# Nanobody mutations at the surface of a DUF427 domain-containing protein

A histidine in a helical stretch of the target, a DUF427 domain-containing protein, lay against both an aromatic pair and the CDR3 loop of the starting nanobody. The site also included acidic side chains and exposed backbone. All structures and outcomes described here came from computational prediction, and none was checked by experiment.

Target sequence: MTQTGEKLTIRDARTGRTIAEARADQYQKVEGNWYIDPAAVEQRVLKTTAHEYRCPYKGRCFYVDFEDGGDRTERVAWIYDDPKPGWEHIKGQYGFYAGETAAKFGKTREDARP

Starting nanobody: QVQLVESGGGLVQPGGSLRLSCAASGFTLRRYYMGWFRQDPGKEREFVAALFRFSRGTAYADSVKGRFTISRDNAKNTLYLQMNNPKPEDTAVYYCARITITGSLSSVSSVDYWGQGTQVTVSS

Predicted structure:
Amino acid sequence: MTQTGEKLTIRDARTGRTIAEARADQYQKVEGNWYIDPAAVEQRVLKTTAHEYRCPYKGRCFYVDFEDGGDRTERVAWIYDDPKPGWEHIKGQYGFYAGETAAKFGKTREDARP
Amino acid sequence: QVQLVESGGGLVQPGGSLRLSCAASGFTLRRYYMGWFRQDPGKEREFVAALFRFSRGTAYADSVKGRFTISRDNAKNTLYLQMNNPKPEDTAVYYCARITITGSLSSVSSVDYWGQGTQVTVSS
Repeated sequence: MTQTGEKLTIRDARTGRTIAEARADQYQKVEGNWYIDPAAVEQRVLKTTAHEYRCPYKGRCFYVDFEDGGDRTERVAWIYDDPKPGWEHIKGQYGFYAGETAAKFGKTREDARP
Repeated sequence: QVQLVESGGGLVQPGGSLRLSCAASGFTLRRYYMGWFRQDPGKEREFVAALFRFSRGTAYADSVKGRFTISRDNAKNTLYLQMNNPKPEDTAVYYCARITITGSLSSVSSVDYWGQGTQVTVSS
């Protein structure tokens, strides 16, 4: 599991393809999940969908799928484009499950610490 | 030992301006989310503004948007709150805060270190 301050690499769990590669100043951990700047995310393999989730605290997010050629993994990420007050720090970042939660849902994985 | 020391409070006329400073020691300010909260006597502290780590952004309470600006000087390890066009409702003790980001930026429960506060009084 990546510790804050380290390089964070997120991969599609099914294909092993890189989704994100973030320096310490390009990501943060909020309520146990990673939030990564778009500049550190391989946006060409990600498709923001119309499927939304409305968090009572953070507001509305949209789920994001991995798509690369014929390979597709649903809901690898999410994005809050207009979060509620108090949650401005995650606006526009891509949310990913972290650690044990990521392993449980099987959508993404992060690289092991060296 | 982490310390936050506010200064620059005082009496200001409505429509004037005042700049608050918060000198930080024991940590590098730019690596943390920082904020200003304020408190009227007998009330809970309320969120005013936050400055994101590494200058990634800011957030403001609706009541101060467009009037107050949060900033920092990395060389001086000092946080600022520029208060333009203050109103009598802005009268309060203002606190510098270091904010953890495990949850909401605006909750007092997110603050791990507070300054001692500086009084701002906006004359009516």

Residues were numbered sequentially along each chain, without an antibody numbering scheme. Each step mutated the nanobody and was compared with the parent sequence, the best design up to that point.

## Step 1: p.Leu105Ile

Predicted binding was essentially unchanged by p.Leu105Ile in CDR3. Like leucine, isoleucine made a backbone hydrogen bond with target Gly86 and rested against His89. It also packed on Gly86, without evident benefit, and the parent sequence was retained.

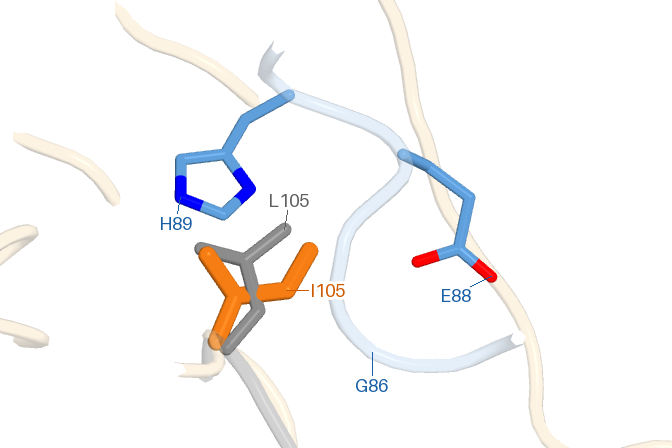
p.Leu105Ile near Gly86, Glu88 and His89, with the old side chain gray, the new one orange and target residues blue. Here and below, any dashes link polar atoms that lie close in one sampled model; the text counts only contacts that most of the models share.

## Step 2: p.Arg53Tyr

With p.Arg53Tyr in CDR2, the nanobody was far less likely to bind, by the model. Arginine had hydrogen-bonded to the target backbone at Ala24 and Tyr27, a role that a rigid phenol probably could not fill. The mutant could not be placed reliably and was dropped.

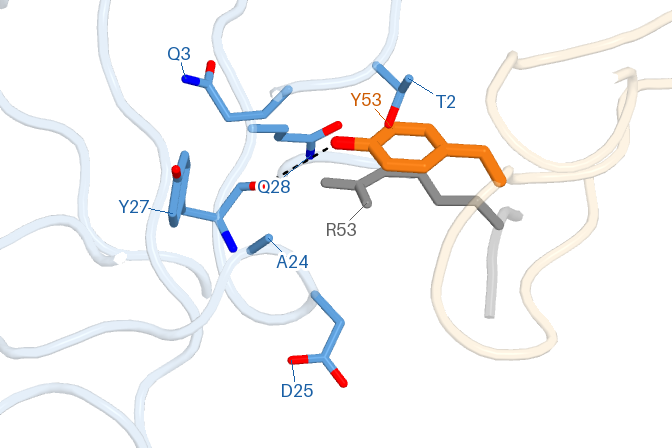
p.Arg53Tyr near target Ala24, Asp25, Tyr27 and Gln28.

## Step 3: p.Phe52Tyr

The CDR2 mutation p.Phe52Tyr was predicted to be very harmful. Phenylalanine had packed against target Glu88 and His89, and the added hydroxyl may have been hard to accommodate there. No dependable binding arrangement emerged, so phenylalanine stayed.

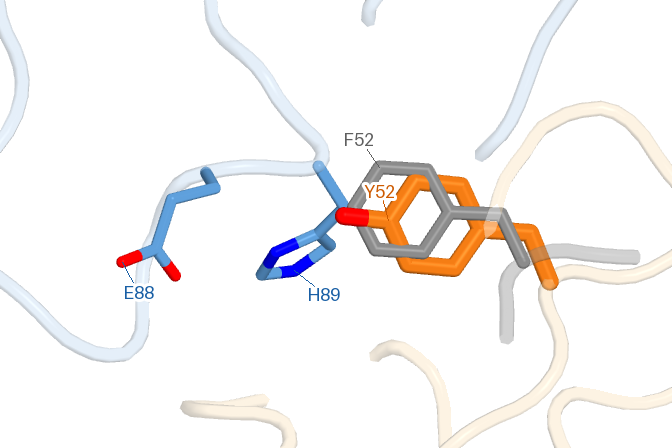
p.Phe52Tyr beside target Glu88 and His89.

## Step 4: p.Arg53Ala

Predicted binding was weaker with p.Arg53Ala. A methyl group could not replace arginine's hydrogen bonds to the target backbone, and alanine made no lasting contact. Arginine was kept.

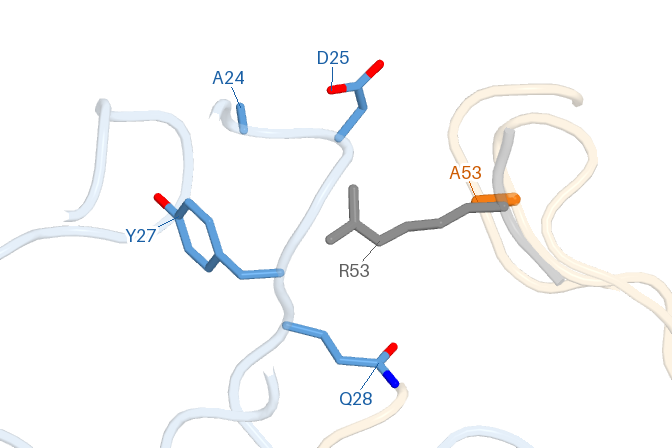
p.Arg53Ala near target Ala24, Asp25, Tyr27 and Gln28.

## Step 5: p.Leu105Tyr

The model rated p.Leu105Tyr much less likely to bind. Leucine had fitted beside target Gly86 and His89, where a phenol was perhaps too bulky, although the mutant's placement was too uncertain to show this. It was discarded.

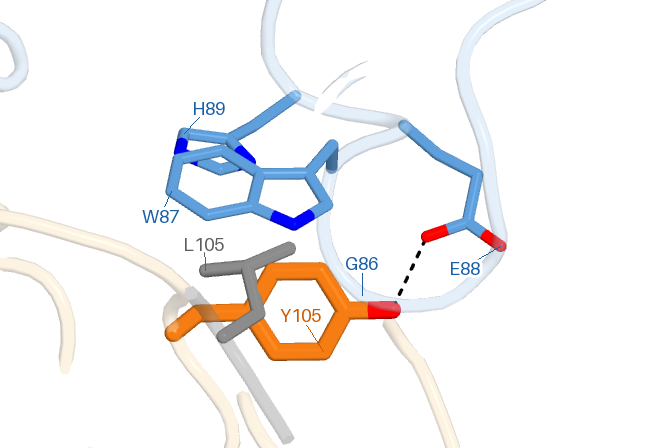
p.Leu105Tyr beside target Gly86, Trp87, Glu88 and His89.

## Step 6: p.Ser106Arg

In CDR3, p.Ser106Arg made predicted binding stronger. Serine had only grazed target Gly86, whereas arginine lay along Pro85 and Gly86 and formed a salt bridge with Glu88. Its length and positive charge apparently suited this acidic edge, and the mutant became the parent sequence.

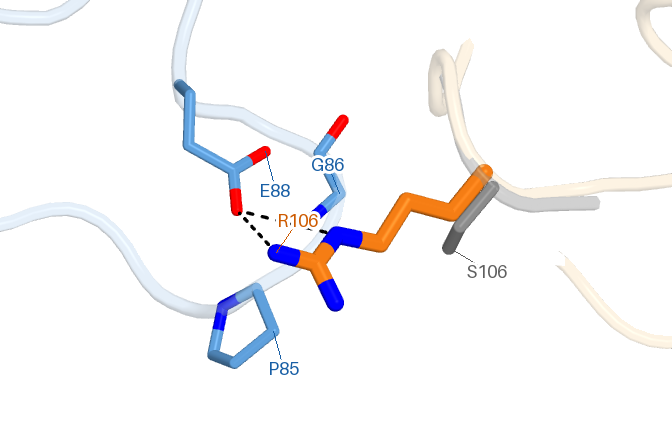
p.Ser106Arg beside target Pro85, Gly86 and Glu88.

## Step 7: p.Leu105Asn

Predicted binding was much weaker after p.Leu105Asn. Asparagine preserved leucine's contacts, added packing on target Gly86 and hydrogen-bonded to Glu88. The cost of burying a polar amide may have outweighed these additions, and the mutation was not kept.

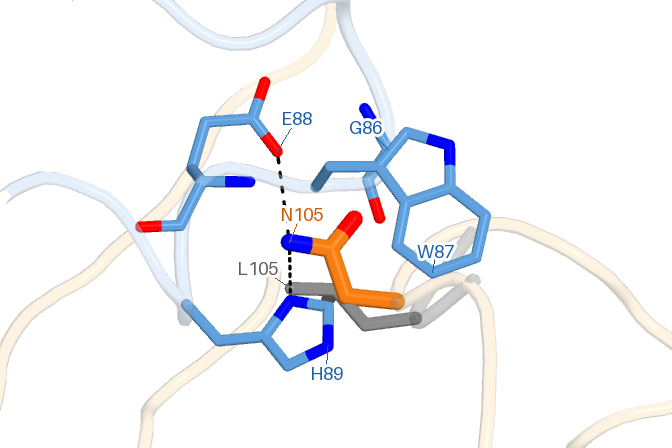
p.Leu105Asn beside target Gly86, Trp87, Glu88 and His89.

## Step 8: p.Phe52His

By the model, p.Phe52His made binding far less likely. The smaller, polar ring was presumably a poor substitute for phenylalanine against target Glu88 and His89. The complex had no trustworthy orientation, and the parent sequence stood.

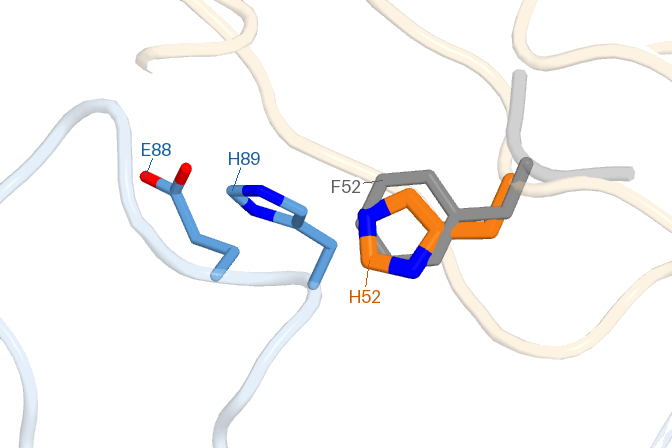
p.Phe52His beside target Glu88 and His89.

## Step 9: p.Tyr33Lys

In CDR1, p.Tyr33Lys was predicted to be severely harmful. Tyrosine had both hydrogen-bonded to target Gln28 and packed on His89, a combination a flexible, charged chain seemed unable to supply. The mutant lacked a reliable placement and was set aside.

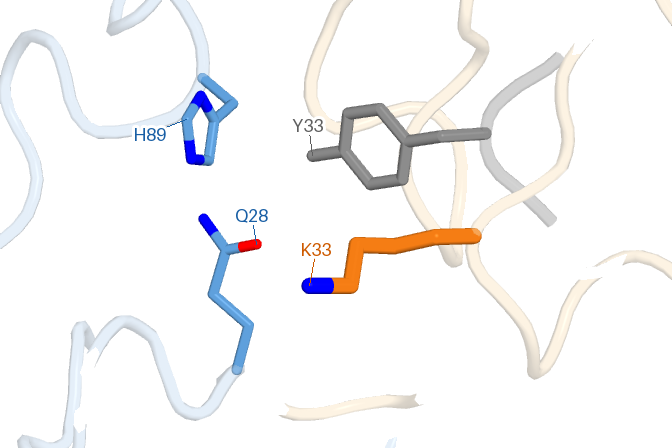
p.Tyr33Lys near target Gln28 and His89.

## Step 10: p.Ile101Phe

The CDR3 mutation p.Ile101Phe weakened predicted binding. Isoleucine had packed on target Gln28 and His89, while phenylalanine kept the former contact and exchanged the latter for a backbone hydrogen bond. Nanobody Arg53 also lost its bond to target Ala24. The ring may have been too large, and it was rejected.

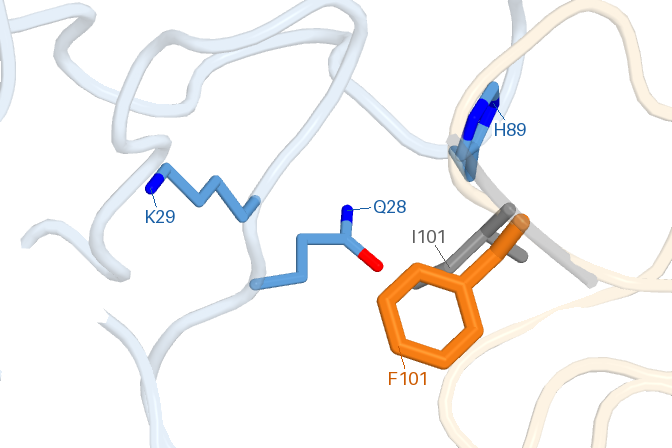
p.Ile101Phe near target Gln28, Lys29 and His89.

## Step 11: p.Phe52Leu

Predicted binding became far weaker with p.Phe52Leu. Leucine still touched target His89 but no longer Glu88, and nanobody Arg53 lost its bond to target Ala24. Reduced packing may have contributed in this parent sequence, which kept its phenylalanine.

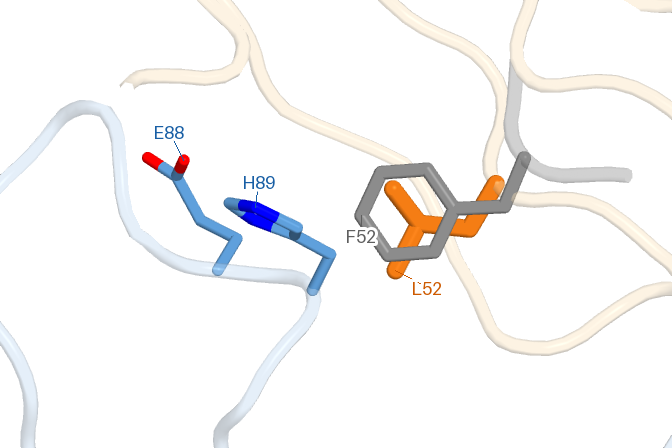
p.Phe52Leu beside target Glu88 and His89.

## Step 12: p.Ile101Pro

The model predicted p.Ile101Pro to be helpful. Proline gave up packing on target Gln28 but stayed against His89 and gained a backbone hydrogen bond to it. Nanobody Arg53 again lost its bond to target Ala24. Phenylalanine had produced the same hydrogen-bond changes, so the benefit more plausibly came from proline's compactness or its stiffening of the loop. The mutation was carried forward.

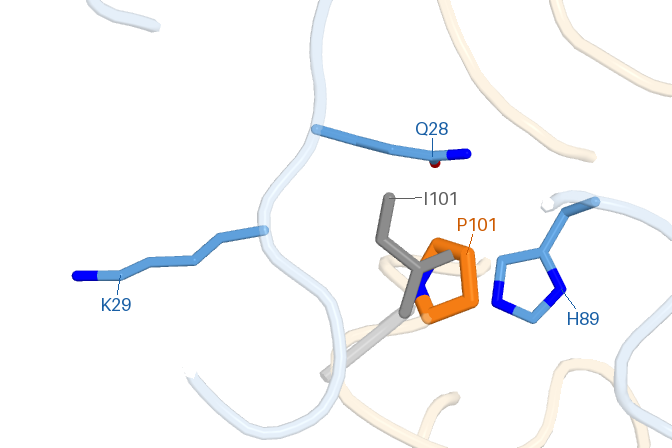
p.Ile101Pro near target Gln28, Lys29 and His89.

## Step 13: p.Leu105Ile

In the parent sequence containing Pro101 and Arg106, p.Leu105Ile gave stronger predicted binding. As in step 1, isoleucine added packing on target Gly86. This time nanobody Ser104 also settled against Gly86, while Pro101 stopped packing on target His89. The altered loop may have suited isoleucine's branching better, and the mutant became the parent sequence.

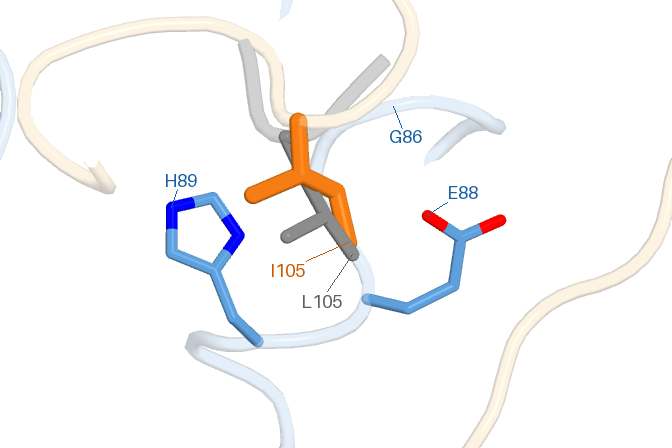
p.Leu105Ile beside target Gly86, Glu88 and His89.

## Step 14: p.Ile105Tyr

The mutation p.Ile105Tyr was predicted to be very harmful. Tyrosine extended the packing to target Trp87 and Glu88 and hydrogen-bonded to the latter, while nanobody Pro101 traded its hydrogen bond with target His89 for packing. Nanobody Ala59 and Ser104 lost their packing on target Glu88 and Gly86, respectively. The ring seemed to crowd its neighbors, so isoleucine stayed.

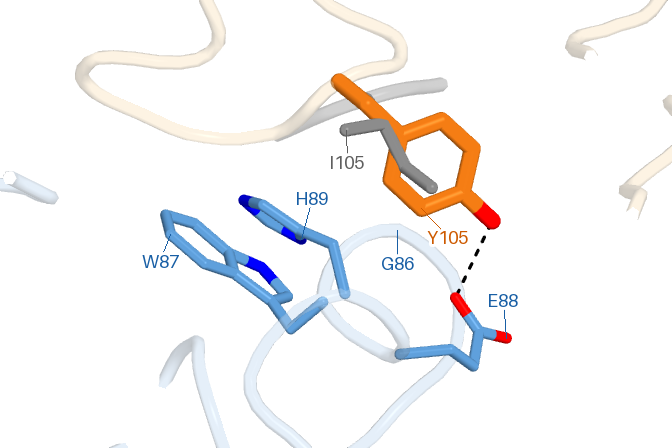
p.Ile105Tyr beside target Gly86, Trp87, Glu88 and His89.

## Step 15: p.Arg53Gly

The nanobody carrying p.Arg53Gly was much less likely to bind, by the model. Arginine had packed on target Asp25 and hydrogen-bonded to the Tyr27 backbone. Glycine maintained no contact and may also have loosened CDR2. It was discarded.

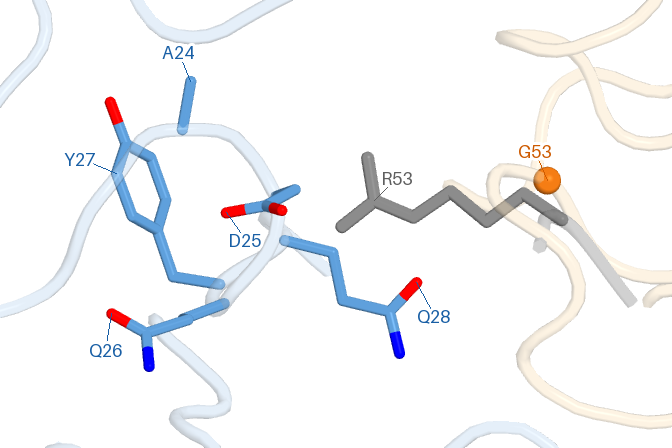
p.Arg53Gly near target residues Ala24 through Gln28.

## Step 16: p.Thr102Leu

Weaker predicted binding followed p.Thr102Leu in CDR3. Both residues made the same backbone hydrogen bond with target Glu31, so the contacts did not explain the difference. Threonine was retained.

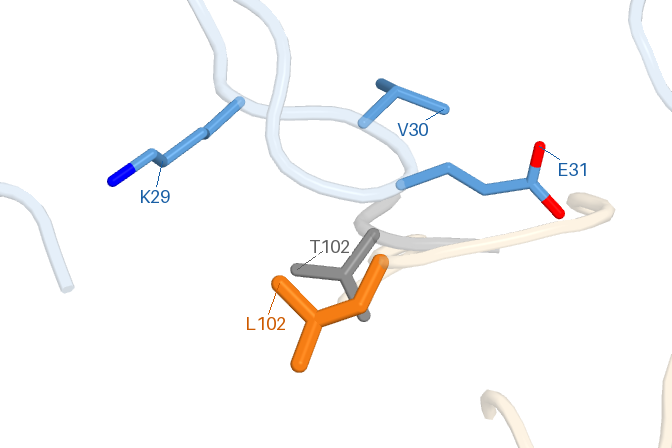
p.Thr102Leu near target Lys29, Val30 and Glu31.

## Step 17: p.Gly103Pro

Predicted binding was far weaker with p.Gly103Pro in CDR3. Glycine's backbone had hydrogen-bonded to target His89, whereas proline, which lacks an amide hydrogen, merely brushed Trp87. Nanobody Thr102 and Arg56 lost their bonds to the target backbone at Glu31 and Asp25, respectively, although Arg53 regained its bond to Ala24. The rigid ring probably distorted the loop, and glycine stayed.

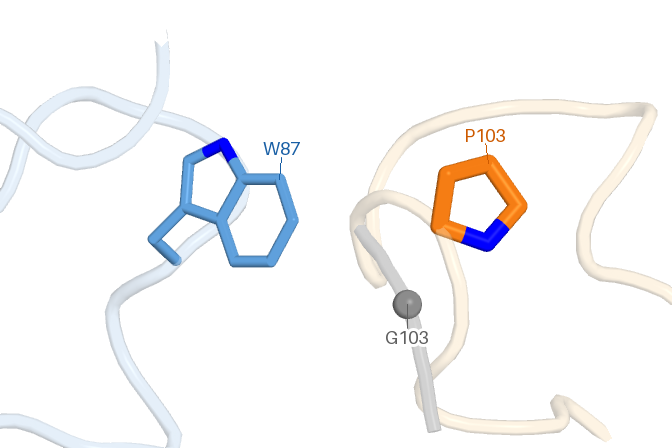
p.Gly103Pro beside target Trp87.

## Step 18: p.Phe52Ile

The model found p.Phe52Ile less likely to bind. Isoleucine packed on target Glu88 and His89 just as phenylalanine had, leaving no clear explanation in the contacts. The parent sequence was unchanged.

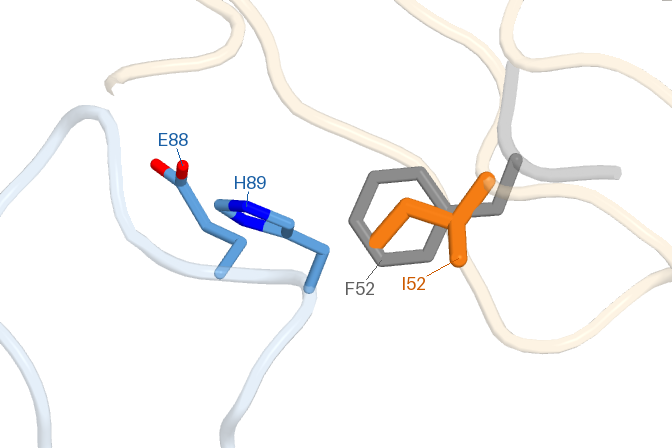
p.Phe52Ile beside target Glu88 and His89.

## Step 19: p.Phe52Leu

With Pro101 and Ile105 in the nanobody, p.Phe52Leu was predicted to be harmless. Leucine again touched target His89 but not Glu88, so that lost contact alone could not explain step 11. The changed CDR3 may have made leucine tolerable, but without a gain it was not adopted.

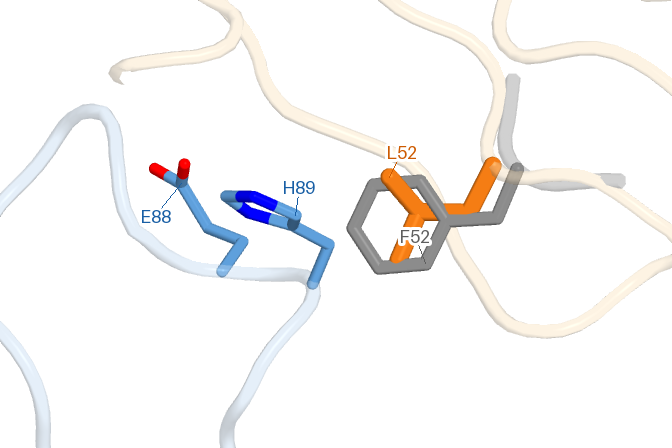
p.Phe52Leu beside target Glu88 and His89.

## The resulting design

The best design was p.Ile101Pro/p.Leu105Ile/p.Ser106Arg. Its interface was modelled with confidence, and its predicted binding was far stronger than that of the starting nanobody.

Final sequence: QVQLVESGGGLVQPGGSLRLSCAASGFTLRRYYMGWFRQDPGKEREFVAALFRFSRGTAYADSVKGRFTISRDNAKNTLYLQMNNPKPEDTAVYYCARITPTGSIRSVSSVDYWGQGTQVTVSS

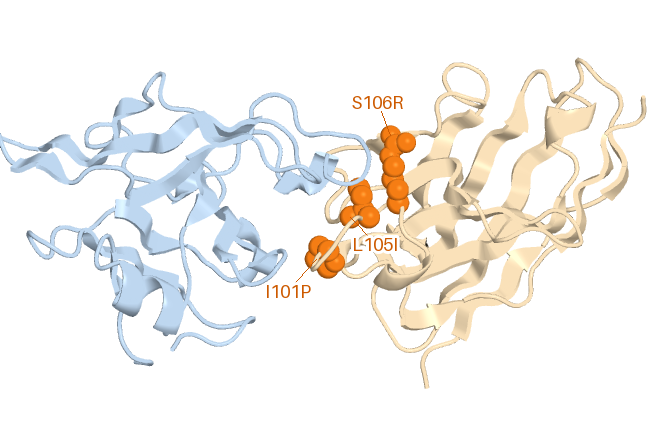
The whole complex, with the target pale blue, the nanobody pale orange and side chains differing from the start as orange spheres.

## What the predictions favored at this site

Around target His89, the predictions favored nanobody Tyr33, which also hydrogen-bonded to target Gln28, and nonpolar side chains at nanobody positions 52 and 105. Phenylalanine was the most dependable choice at 52, with leucine tolerated only in the later background. Isoleucine was preferred at 105 once Pro101 and Arg106 were present.

Arginines suited the target's acidic edges. Nanobody Arg106 paired with target Glu88, and Arg53 reached the backbone of target Tyr27. Nanobody Arg56 formed salt bridges with target Asp25 and Asp37, though it was never varied.

CDR3 hydrogen-bonded through its backbone to target Glu31, Gly86 and His89, and the model favored compact residues along it: proline at 101, threonine at 102 and glycine at 103. It disfavored bulk at 101, 102 and 105, proline at 103, polar groups at 52 and 105, lysine at 33 and every tested replacement of Arg53. Extra contacts did not by themselves improve predicted binding, and the value of a mutation could change with its neighbors.